Biochemist: A glutamate sits on a strand in the middle of this site, between a methionine-bearing helix and an acidic one. The target is the nucleoside deaminase of Undibacter mobilis: MTPNELMQRAIDTARMGLGQAGHRPFAAVIARNGSVVCEAVSLSGSGNDPTAHAEILAVRDACDKLGTRDLSDCDLYATCEPCPLCVAAIWYARIRKTYYAATVDDCGKVGIHLDELIREVRLPIAKRRQPSEQLMRPQAQALFSDWASAQISSG

The starting minibinder has 68 residues: GLSEAQIEHFGSLLRTEVRYYARQKGLSREQWERALDAAMRELRRLPRVNLAIVDRIARRQVRRVAAA

Computed backbone of the complex, before any changes:
């Protein structure tokens, strides 16, 4: 399948859920050499898992199906520009290329607002609107040093 | 019944959802593979399918395996 055909498949999948309670117009397809490996629709609009984005579900299933944490021979097709959560998942999975159709601005026009999150993740932790507090830094530093020493001894 | 293209497409979505619900319940790989096999058999027998039906099948088959 071509990139346009794979994107059309993602768009068609998202369209199939129109009218269902909790449905969001987000779907993802992961492909290798033009063949679908896996695909998902967002489940974050229902239930108790706000992180169940289509890209997250697709990355997890592709890694399981292929028996690897490395998807560098795969491309991802998303109906909307990936949010910061999904950008991180794509990064850790080493996805070769991401194709997207709608933008963050397009989502905003229909009441799905991602711009505050995007701004938040760009701020230094001390300047974020979500409150945070540093605790026990010396103890955590010691843990990291012990971990690094254990890796050298194991190697 | 369902065409081969529909079985392929909705089967792909069904696999993702079965895996998702199975992980939420802490099922072993063997357990979720049994749930998936049962879910795929159910899908193949349907006269029609949509995303709501896929979700119901995935939840039901995972619950059945989790209860066994």
């Amino acid at each position: 399948m071509t990139p346009n055909e794979l994107m059309q498949r993602a768009i068609d999948t998202a369209r199939m859920g129109l009218g269902q309670a909790g449905h969001r117009p987000f779907a993802a397809v992961i492909a290798r050499n033009g063949s679908v490996v896996c695909e998902a629709v967002s489940l974050s609009g229902s239930g108790n898992d706000p992180t169940a984005h289509a890209e997250i579900l697709a990355v997890r299933d592709a890694c399981d199906k292929l028996g690897t944490r490395d998807l560098s021979d795969c491309d991802l097709y998303a109906t909307c520009e990936p949010c910061p959560l999904c950008v991180a998942a794509i990064w850790y999975a080493r996805i070769r290329k991401t194709y997207y159709a709608a933008t963050v601005d397009d989502c905003g026009k229909v009441g799905i607002h991602l711009d505050e999150l995007i701004r938040e993740v760009r701020l230094p932790i001390a300047k974020r609107r979500q409150p945070s507090e540093q605790l026990m830094r010396p103890q955590a530093q010691a843990l990291f040093s012990d971990w690094a020493s254990a890796q050298i001894s194991s190697g | 019944g369902l065409s081969e293209a529909q079985i392929e497409h909705f089967g792909s979505l069904l696999r993702t959802e079965v895996r998702y619900y199975a992980r939420q319940k802490g099922l072993s790989r063997e357990q979720w593979e049994r749930a998936l096999d049962a879910a795929m058999r159910e899908l193949r027998r349907l006269p029609r399918v949509n995303l709501a039906i896929v979700d119901r099948i995935a939840r039901r088959q995972v619950r059945r395996v989790a209860a066994a």

Structural biologist: Every structure and outcome here is a computed prediction, judged at the interface rather than measured.

Biochemist: Round one makes H9->N and Y20->K in the binder. H9 hydrogen-bonds to target T13 and E39; Y20 bonds to target D49 and lies against L43, A52 and L57. Is predicted binding about equal to the start?

Structural biologist: No, it is far worse, with no reliable placement. Losing both rings probably removes packing and hydrogen bonds together. The start remains the running best.

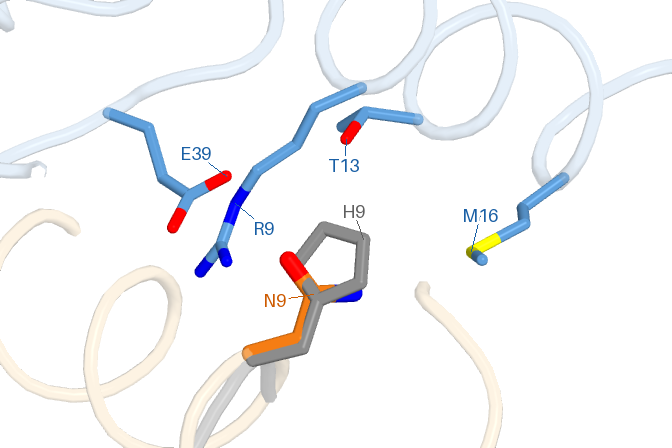
H9->N, overlaid on the earlier pose, with the old side chain gray, the new orange, and target T13, M16 and E39 blue. Here and below, any dashes link polar atoms that lie close in one sampled model; the text counts only contacts that most of the models share.

Biochemist: Next come L13->Y and D55->T. L13 rests on target T13, E39 and A40; D55 grazes target L43. Is this a poorer binder?

Structural biologist: Yes, far poorer in prediction, and its pose is uncertain. Tyrosine may be too bulky for leucine's place.

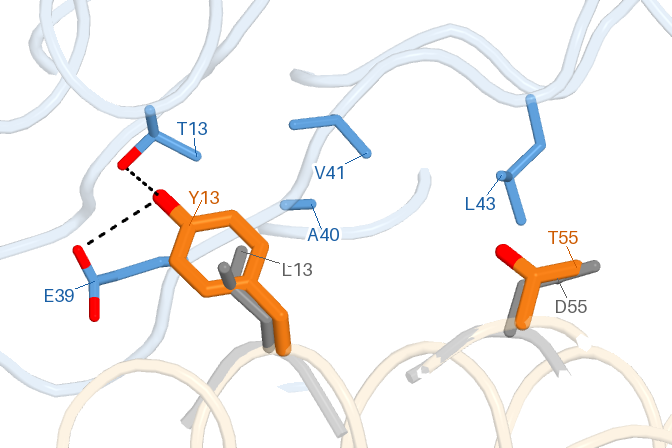
L13->Y and D55->T near target T13, E39, A40 and L43.

Biochemist: Tell me if E8->K with E17->Q compromises binding. E8 forms a salt bridge with target R9, close to E39; E17 touches target L43.

Structural biologist: Yes, predicted binding falls. Q17 keeps its contact, but K8 has no steady partner, and binder R23 approaches the like-charged target R60. Either change could contribute.

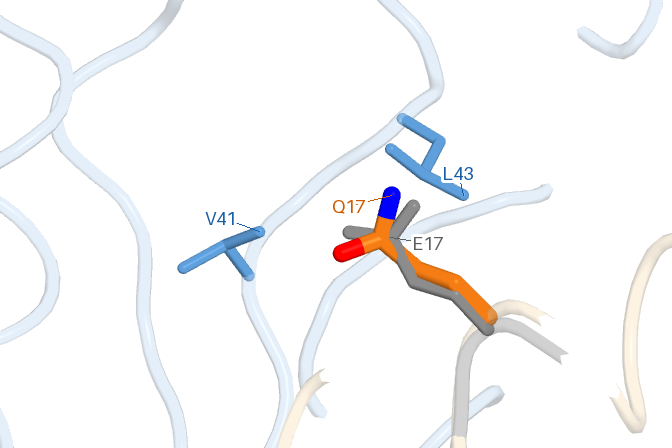
E17->Q beside target V41 and L43.

Biochemist: E17->A shortens that neighbor of target L43, and W32->R replaces a ring grazing target D64. I claim binding matches the running best. True or false?

Structural biologist: False; it is predicted to be worse. R32 pairs with target D64, but binder R29 loses that bridge and A17 loses contact. The variant seems to trade bridges while giving up packing.

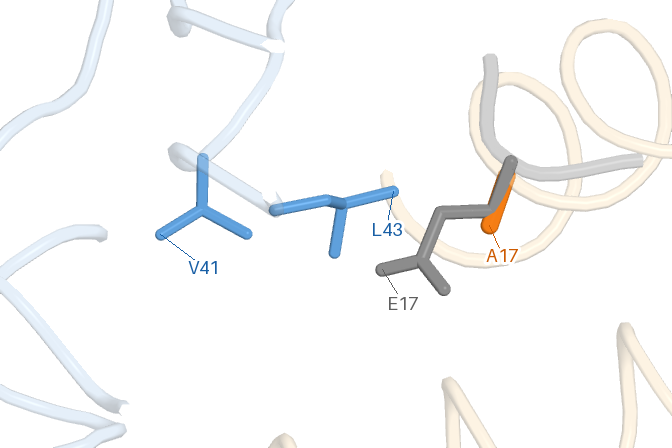
E17->A beside target V41 and L43.

Biochemist: Take L13->F, R19->N, S28->D and L46->R. L13 meets the target strand, R19 bridges to target D64, and the others lack steady contacts. Is it poorer?

Structural biologist: Far poorer, the prediction says, with no dependable pose. A ring at binder position 13 may again crowd the strand, though nothing isolates it.

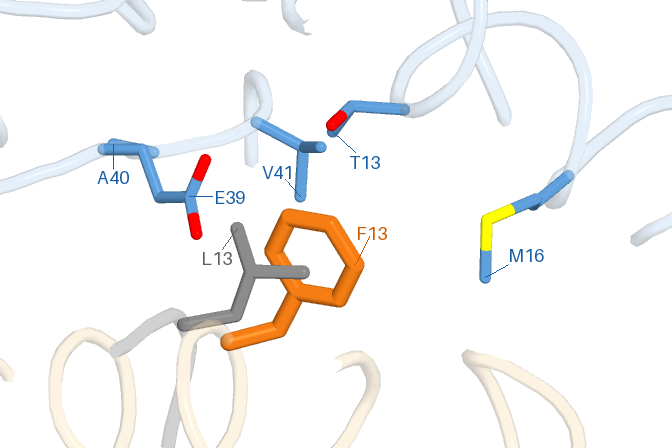
L13->F among target T13, E39 and A40.

Biochemist: Do R15->S and Y20->L compromise binding? R15 pairs with target D61 and D64, and Y20 bonds to target D49.

Structural biologist: Yes, modelled binding drops sharply and no clear pose emerges. Neither replacement is likely to reproduce those bonds to the aspartates.

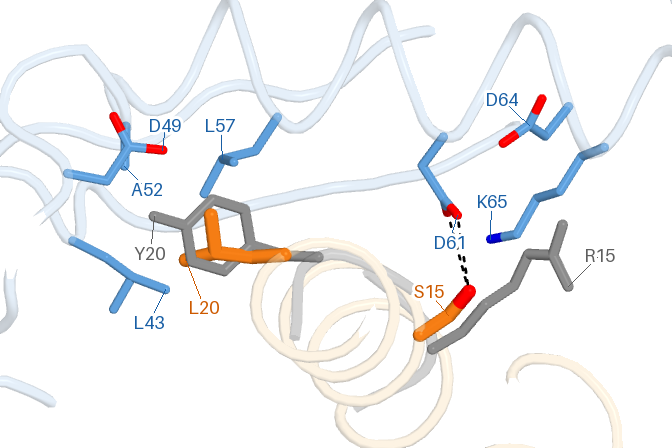
Y20->L and R15->S facing target D49, L57, D61 and D64.

Biochemist: Suppose Y20->L comes with E17->Q, changing two residues that touch target L43. About equal to the running best?

Structural biologist: No, it is predicted far worse and cannot be placed reliably, even with binder R15 intact. Hydrophobicity alone may not replace tyrosine's reach and hydroxyl.

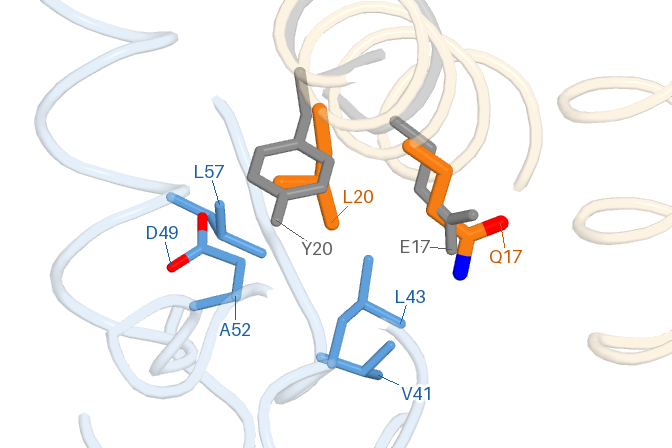
Y20->L and E17->Q near target L43, D49 and L57.

Biochemist: Now R15->N, E17->D, Y21->W and L51->I. R15 bridges the target aspartates, E17 touches target L43, Y21 grazes it, and L51 meets target M16. A poorer binder?

Structural biologist: Yes, much poorer as computed. Lost salt bridges are a plausible cause, but there is no trustworthy pose to check.

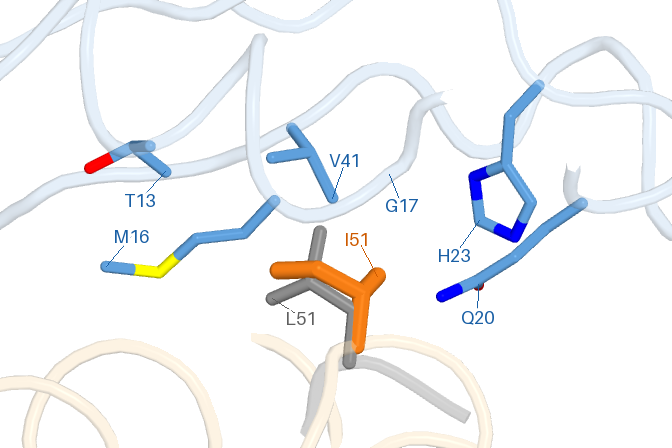
L51->I near target M16, G17 and V41.

Biochemist: Tell me if E8->R, S12->T, R15->L and R29->N hurt. On the target, E8 pairs with R9, S12 bonds to E39, and both arginines reach D64.

Structural biologist: They hurt predicted binding greatly, leaving the placement unresolved. Removing several charge pairs together may be too costly.

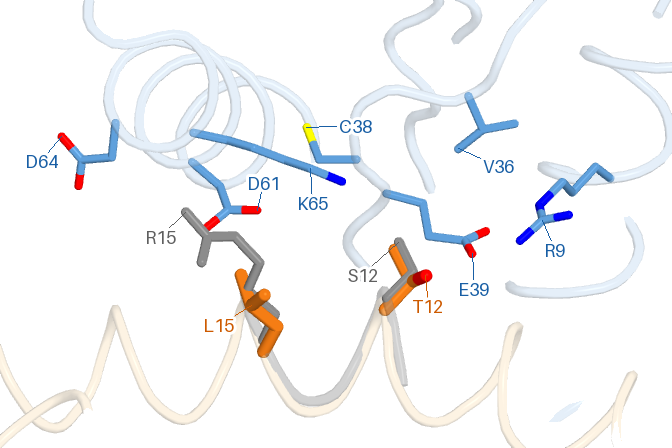
S12->T and R15->L near target E39, D61 and D64.

Biochemist: Consider E8->Q, R19->Q, R29->H and D55->N. E8 bridges to target R9, the arginines to target D64, and D55 skims target L43. Binding stays about equal: true or false?

Structural biologist: True, in prediction. Q8 and H29 lose steady contact, Q19 hydrogen-bonds to target D64, and N55 still skims. Those bridges appear dispensable, at least with binder R15 present. The running best stays unchanged.

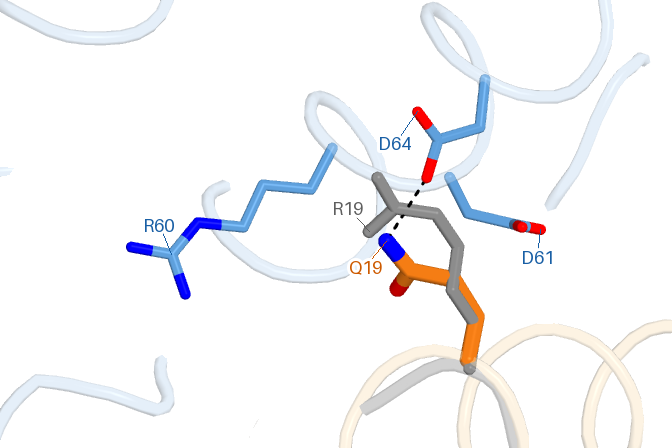
R19->Q beside target R60, D61 and D64.

Biochemist: What about H9->R, L13->Y, T16->S and L51->S? H9 and L51 touch target M16, L13 meets the strand, and T16 bonds to target D61 and the E39 backbone. Is it poorer?

Structural biologist: Yes, predicted to be far poorer, without a credible pose. Crowding by the tyrosine and reduced packing by the serines could both matter.

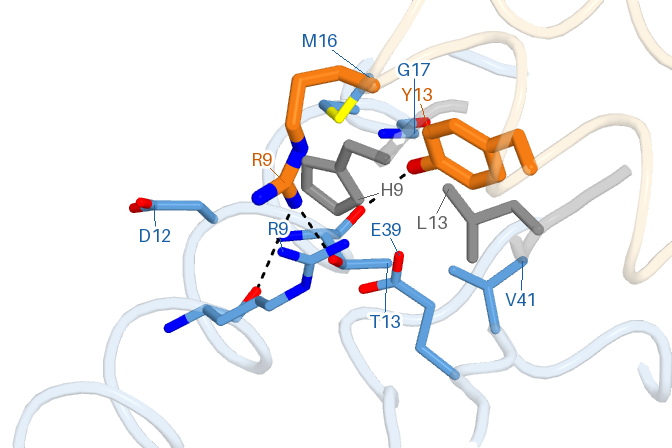
H9->R and L13->Y near target T13, M16 and E39.

Biochemist: Do E8->A, F10->W, L51->N and A52->I compromise binding? E8 pairs with target R9, F10 and L51 flank target M16, and A52 brushes target Q20.

Structural biologist: Yes, expected binding falls steeply, and the pose is doubtful. The nonpolar cover over the methionine may be disrupted.

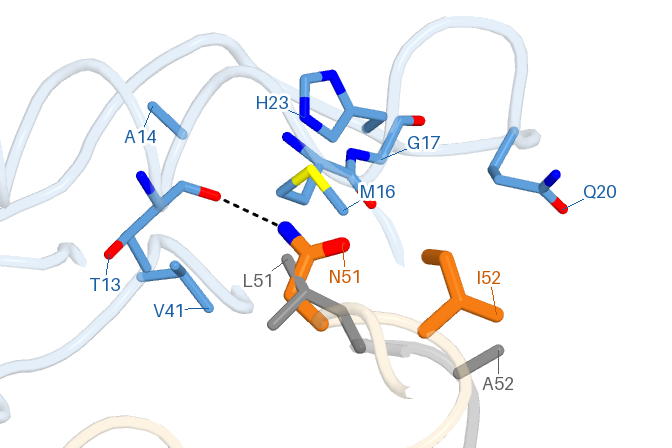
L51->N and A52->I near target M16, Q20 and V41.

Biochemist: Next are Q6->E and E17->H. Q6 has no steady partner, and E17 lies on target L43. I claim equal binding.

Structural biologist: False; the variant is predicted to bind better. H17 still lies on target L43, while E6 makes no lasting contact. A ring may suit leucine better than a carboxylate does, but the contacts don't settle it. Both mutations enter the running best.

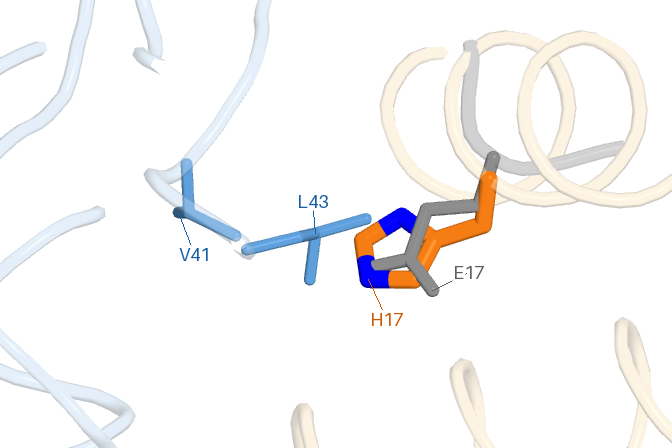
E17->H beside target V41 and L43.

Biochemist: On that background come S12->K, R15->K, T16->W and A52->H. S12 and T16 bond to target E39, R15 bridges the aspartates, and A52 brushes target Q20. Poorer?

Structural biologist: Far poorer by prediction, with no settled pose. Tryptophan probably cannot fit where threonine nestles against target A40 and L57.

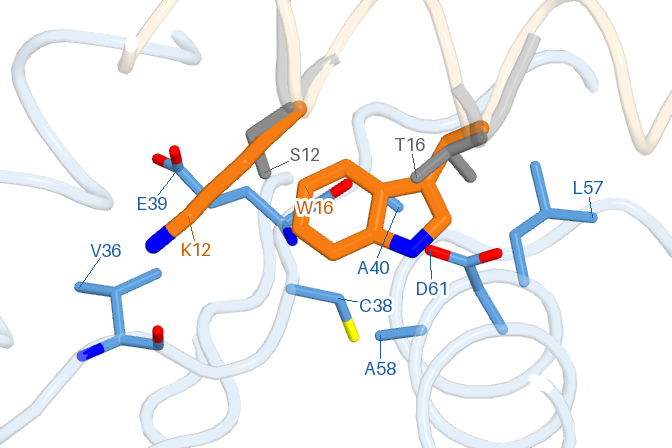
T16->W and S12->K, overlaid on the earlier pose, near target E39, A40, L57 and D61.

Biochemist: Tell me if F10->Y, L13->F, Y20->V and L51->F hurt. F10 and L51 contact target M16, L13 the strand, and Y20 target D49 and its neighbors.

Structural biologist: Yes, computed binding suffers badly and placement is uncertain. That fits a preference for binder L13 and Y20, without separating them.

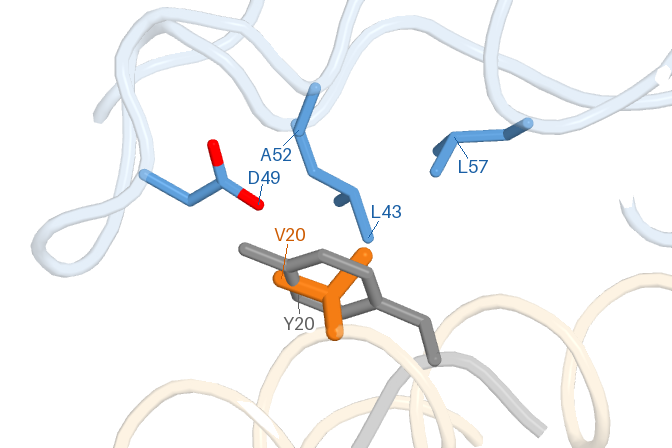
Y20->V among target L43, D49, A52 and L57.

Biochemist: F10->G and L51->K change those partners of target M16, while R15->E and Y20->K change partners of the target aspartates. About equal to the running best?

Structural biologist: No, far worse in prediction, with no convincing pose. Glutamate would probably repel target D61 and D64, and the other mutations likely sacrifice packing.

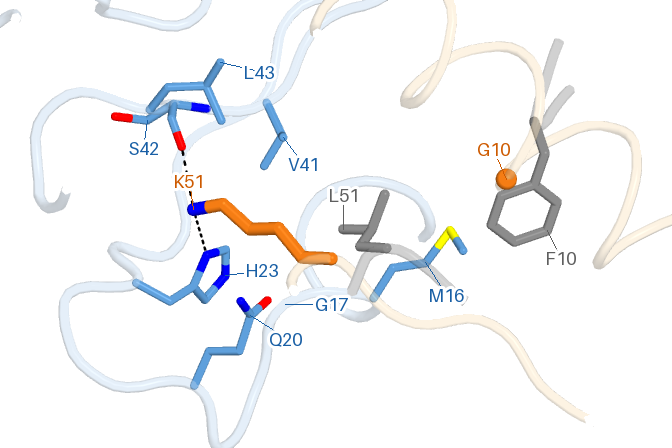
L51->K and F10->G near target M16, G17 and V41.

Biochemist: Now H9->R, T16->V, H17->A and R19->N. H9 and T16 bond to target E39, H17 touches target L43, and R19 bridges to target D64. Is it poorer?

Structural biologist: Yes, it is predicted far poorer. The new arginine pairs with target E39 but sits near the positive target R9. V16 lacks threonine's hydrogen bonds, A17 hardly reaches target L43, and N19 bonds to target D61. Binder R15 also loses its bridges, and the new contacts apparently cannot compensate.

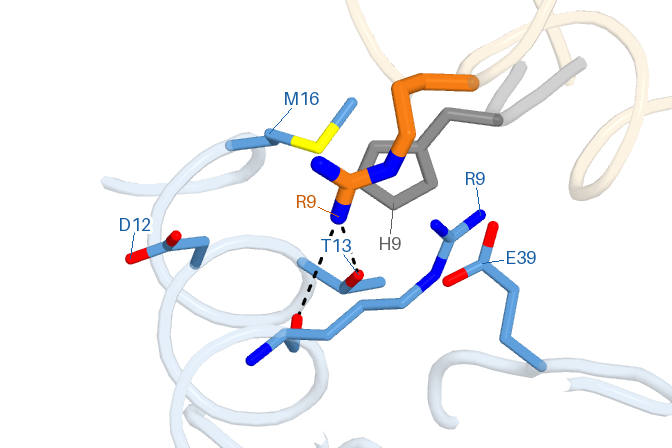
H9->R near target R9, T13, M16 and E39.

Biochemist: Do F10->L, S12->Y, R23->K and P47->R compromise binding? F10 touches target M16, S12 bonds to target E39, R23 sits near target R60, and P47 has no steady contact.

Structural biologist: They don't; they strengthen predicted binding, and all join the running best. Y12 lies along target V36, V37 and C38, bonding to the V36 backbone. L10 keeps target M16, while K23 and R47 make no lasting contact. Binder L51 gains target G17 and V41, although H9 and T16 shed some contacts. Wider strand coverage and less charge repulsion may explain the gain, but no mutation is isolated.

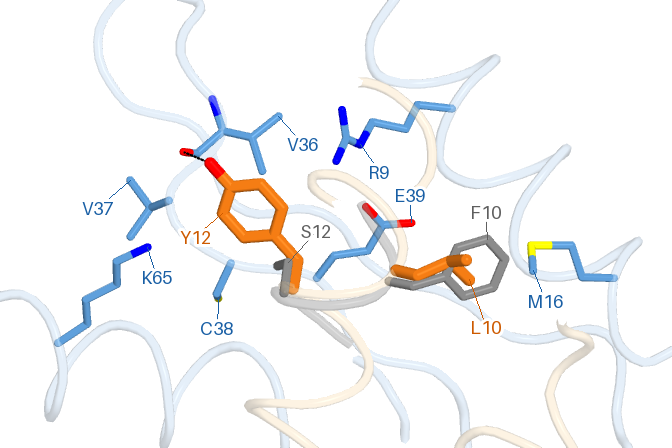
S12->Y and F10->L near target M16, V36, V37 and C38.

Biochemist: Then L10->Y and R59->Y. L10 rests on target M16, and R59 grazes target S46. Binding is about equal: true or false?

Structural biologist: False; it is predicted to be worse, so neither is kept. Y10 still meets target M16, and Y59 has no steady partner. The contacts don't clearly explain the drop.

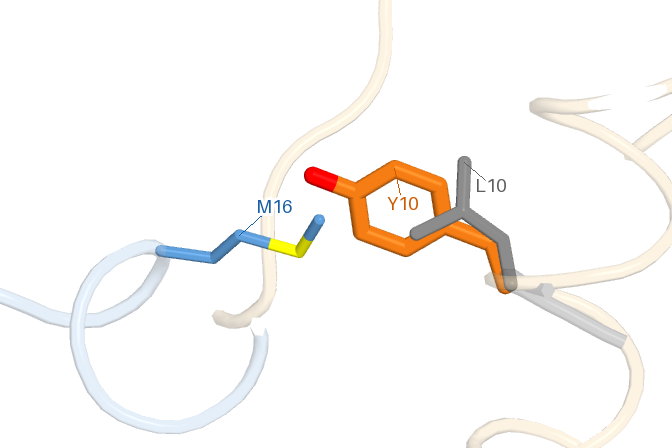
L10->Y beside target M16.

Biochemist: Which design is best overall?

Structural biologist: The one carrying Q6->E, F10->L, S12->Y, H17 from E17->H, R23->K and P47->R. Its interface is confidently modelled, and it is predicted to bind far better than the start: GLSEAEIEHLGYLLRTHVRYYAKQKGLSREQWERALDAAMRELRRLRRVNLAIVDRIARRQVRRVAAA

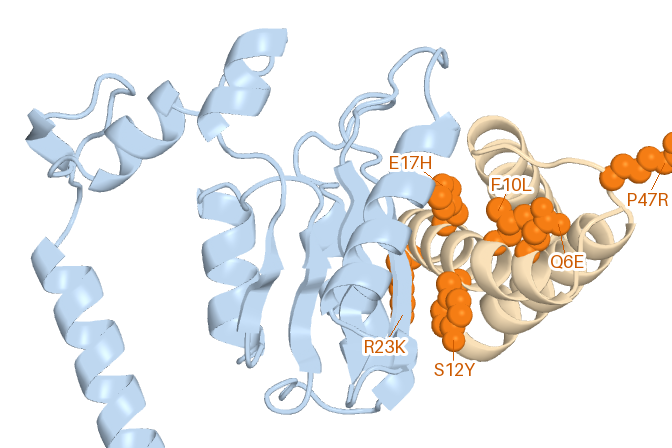
The final complex, with the target pale blue, the binder pale orange, and side chains differing from the start as orange spheres.

Biochemist: What does this target want from a binder?

Structural biologist: The predictions favor a helix laid along the target strand. Binder H9 bonds to target T13 and E39, L13 fits against the strand, and Y12 and T16 offer hydroxyls to its backbone. Binder Y20 combines nonpolar packing with a bond to target D49, and R15 supplies positive charge to target D61 and D64. Binder L10 and L51 cover target M16, while H17 covers target L43. The bridges from binder E8, R19 and R29 look more negotiable.

The predictions disfavor designs with aromatic rings at binder position 13, replacements for H9, R15, T16 or Y20, or polar residues at position 51. Since the mutations always come in groups, each preference remains an inference.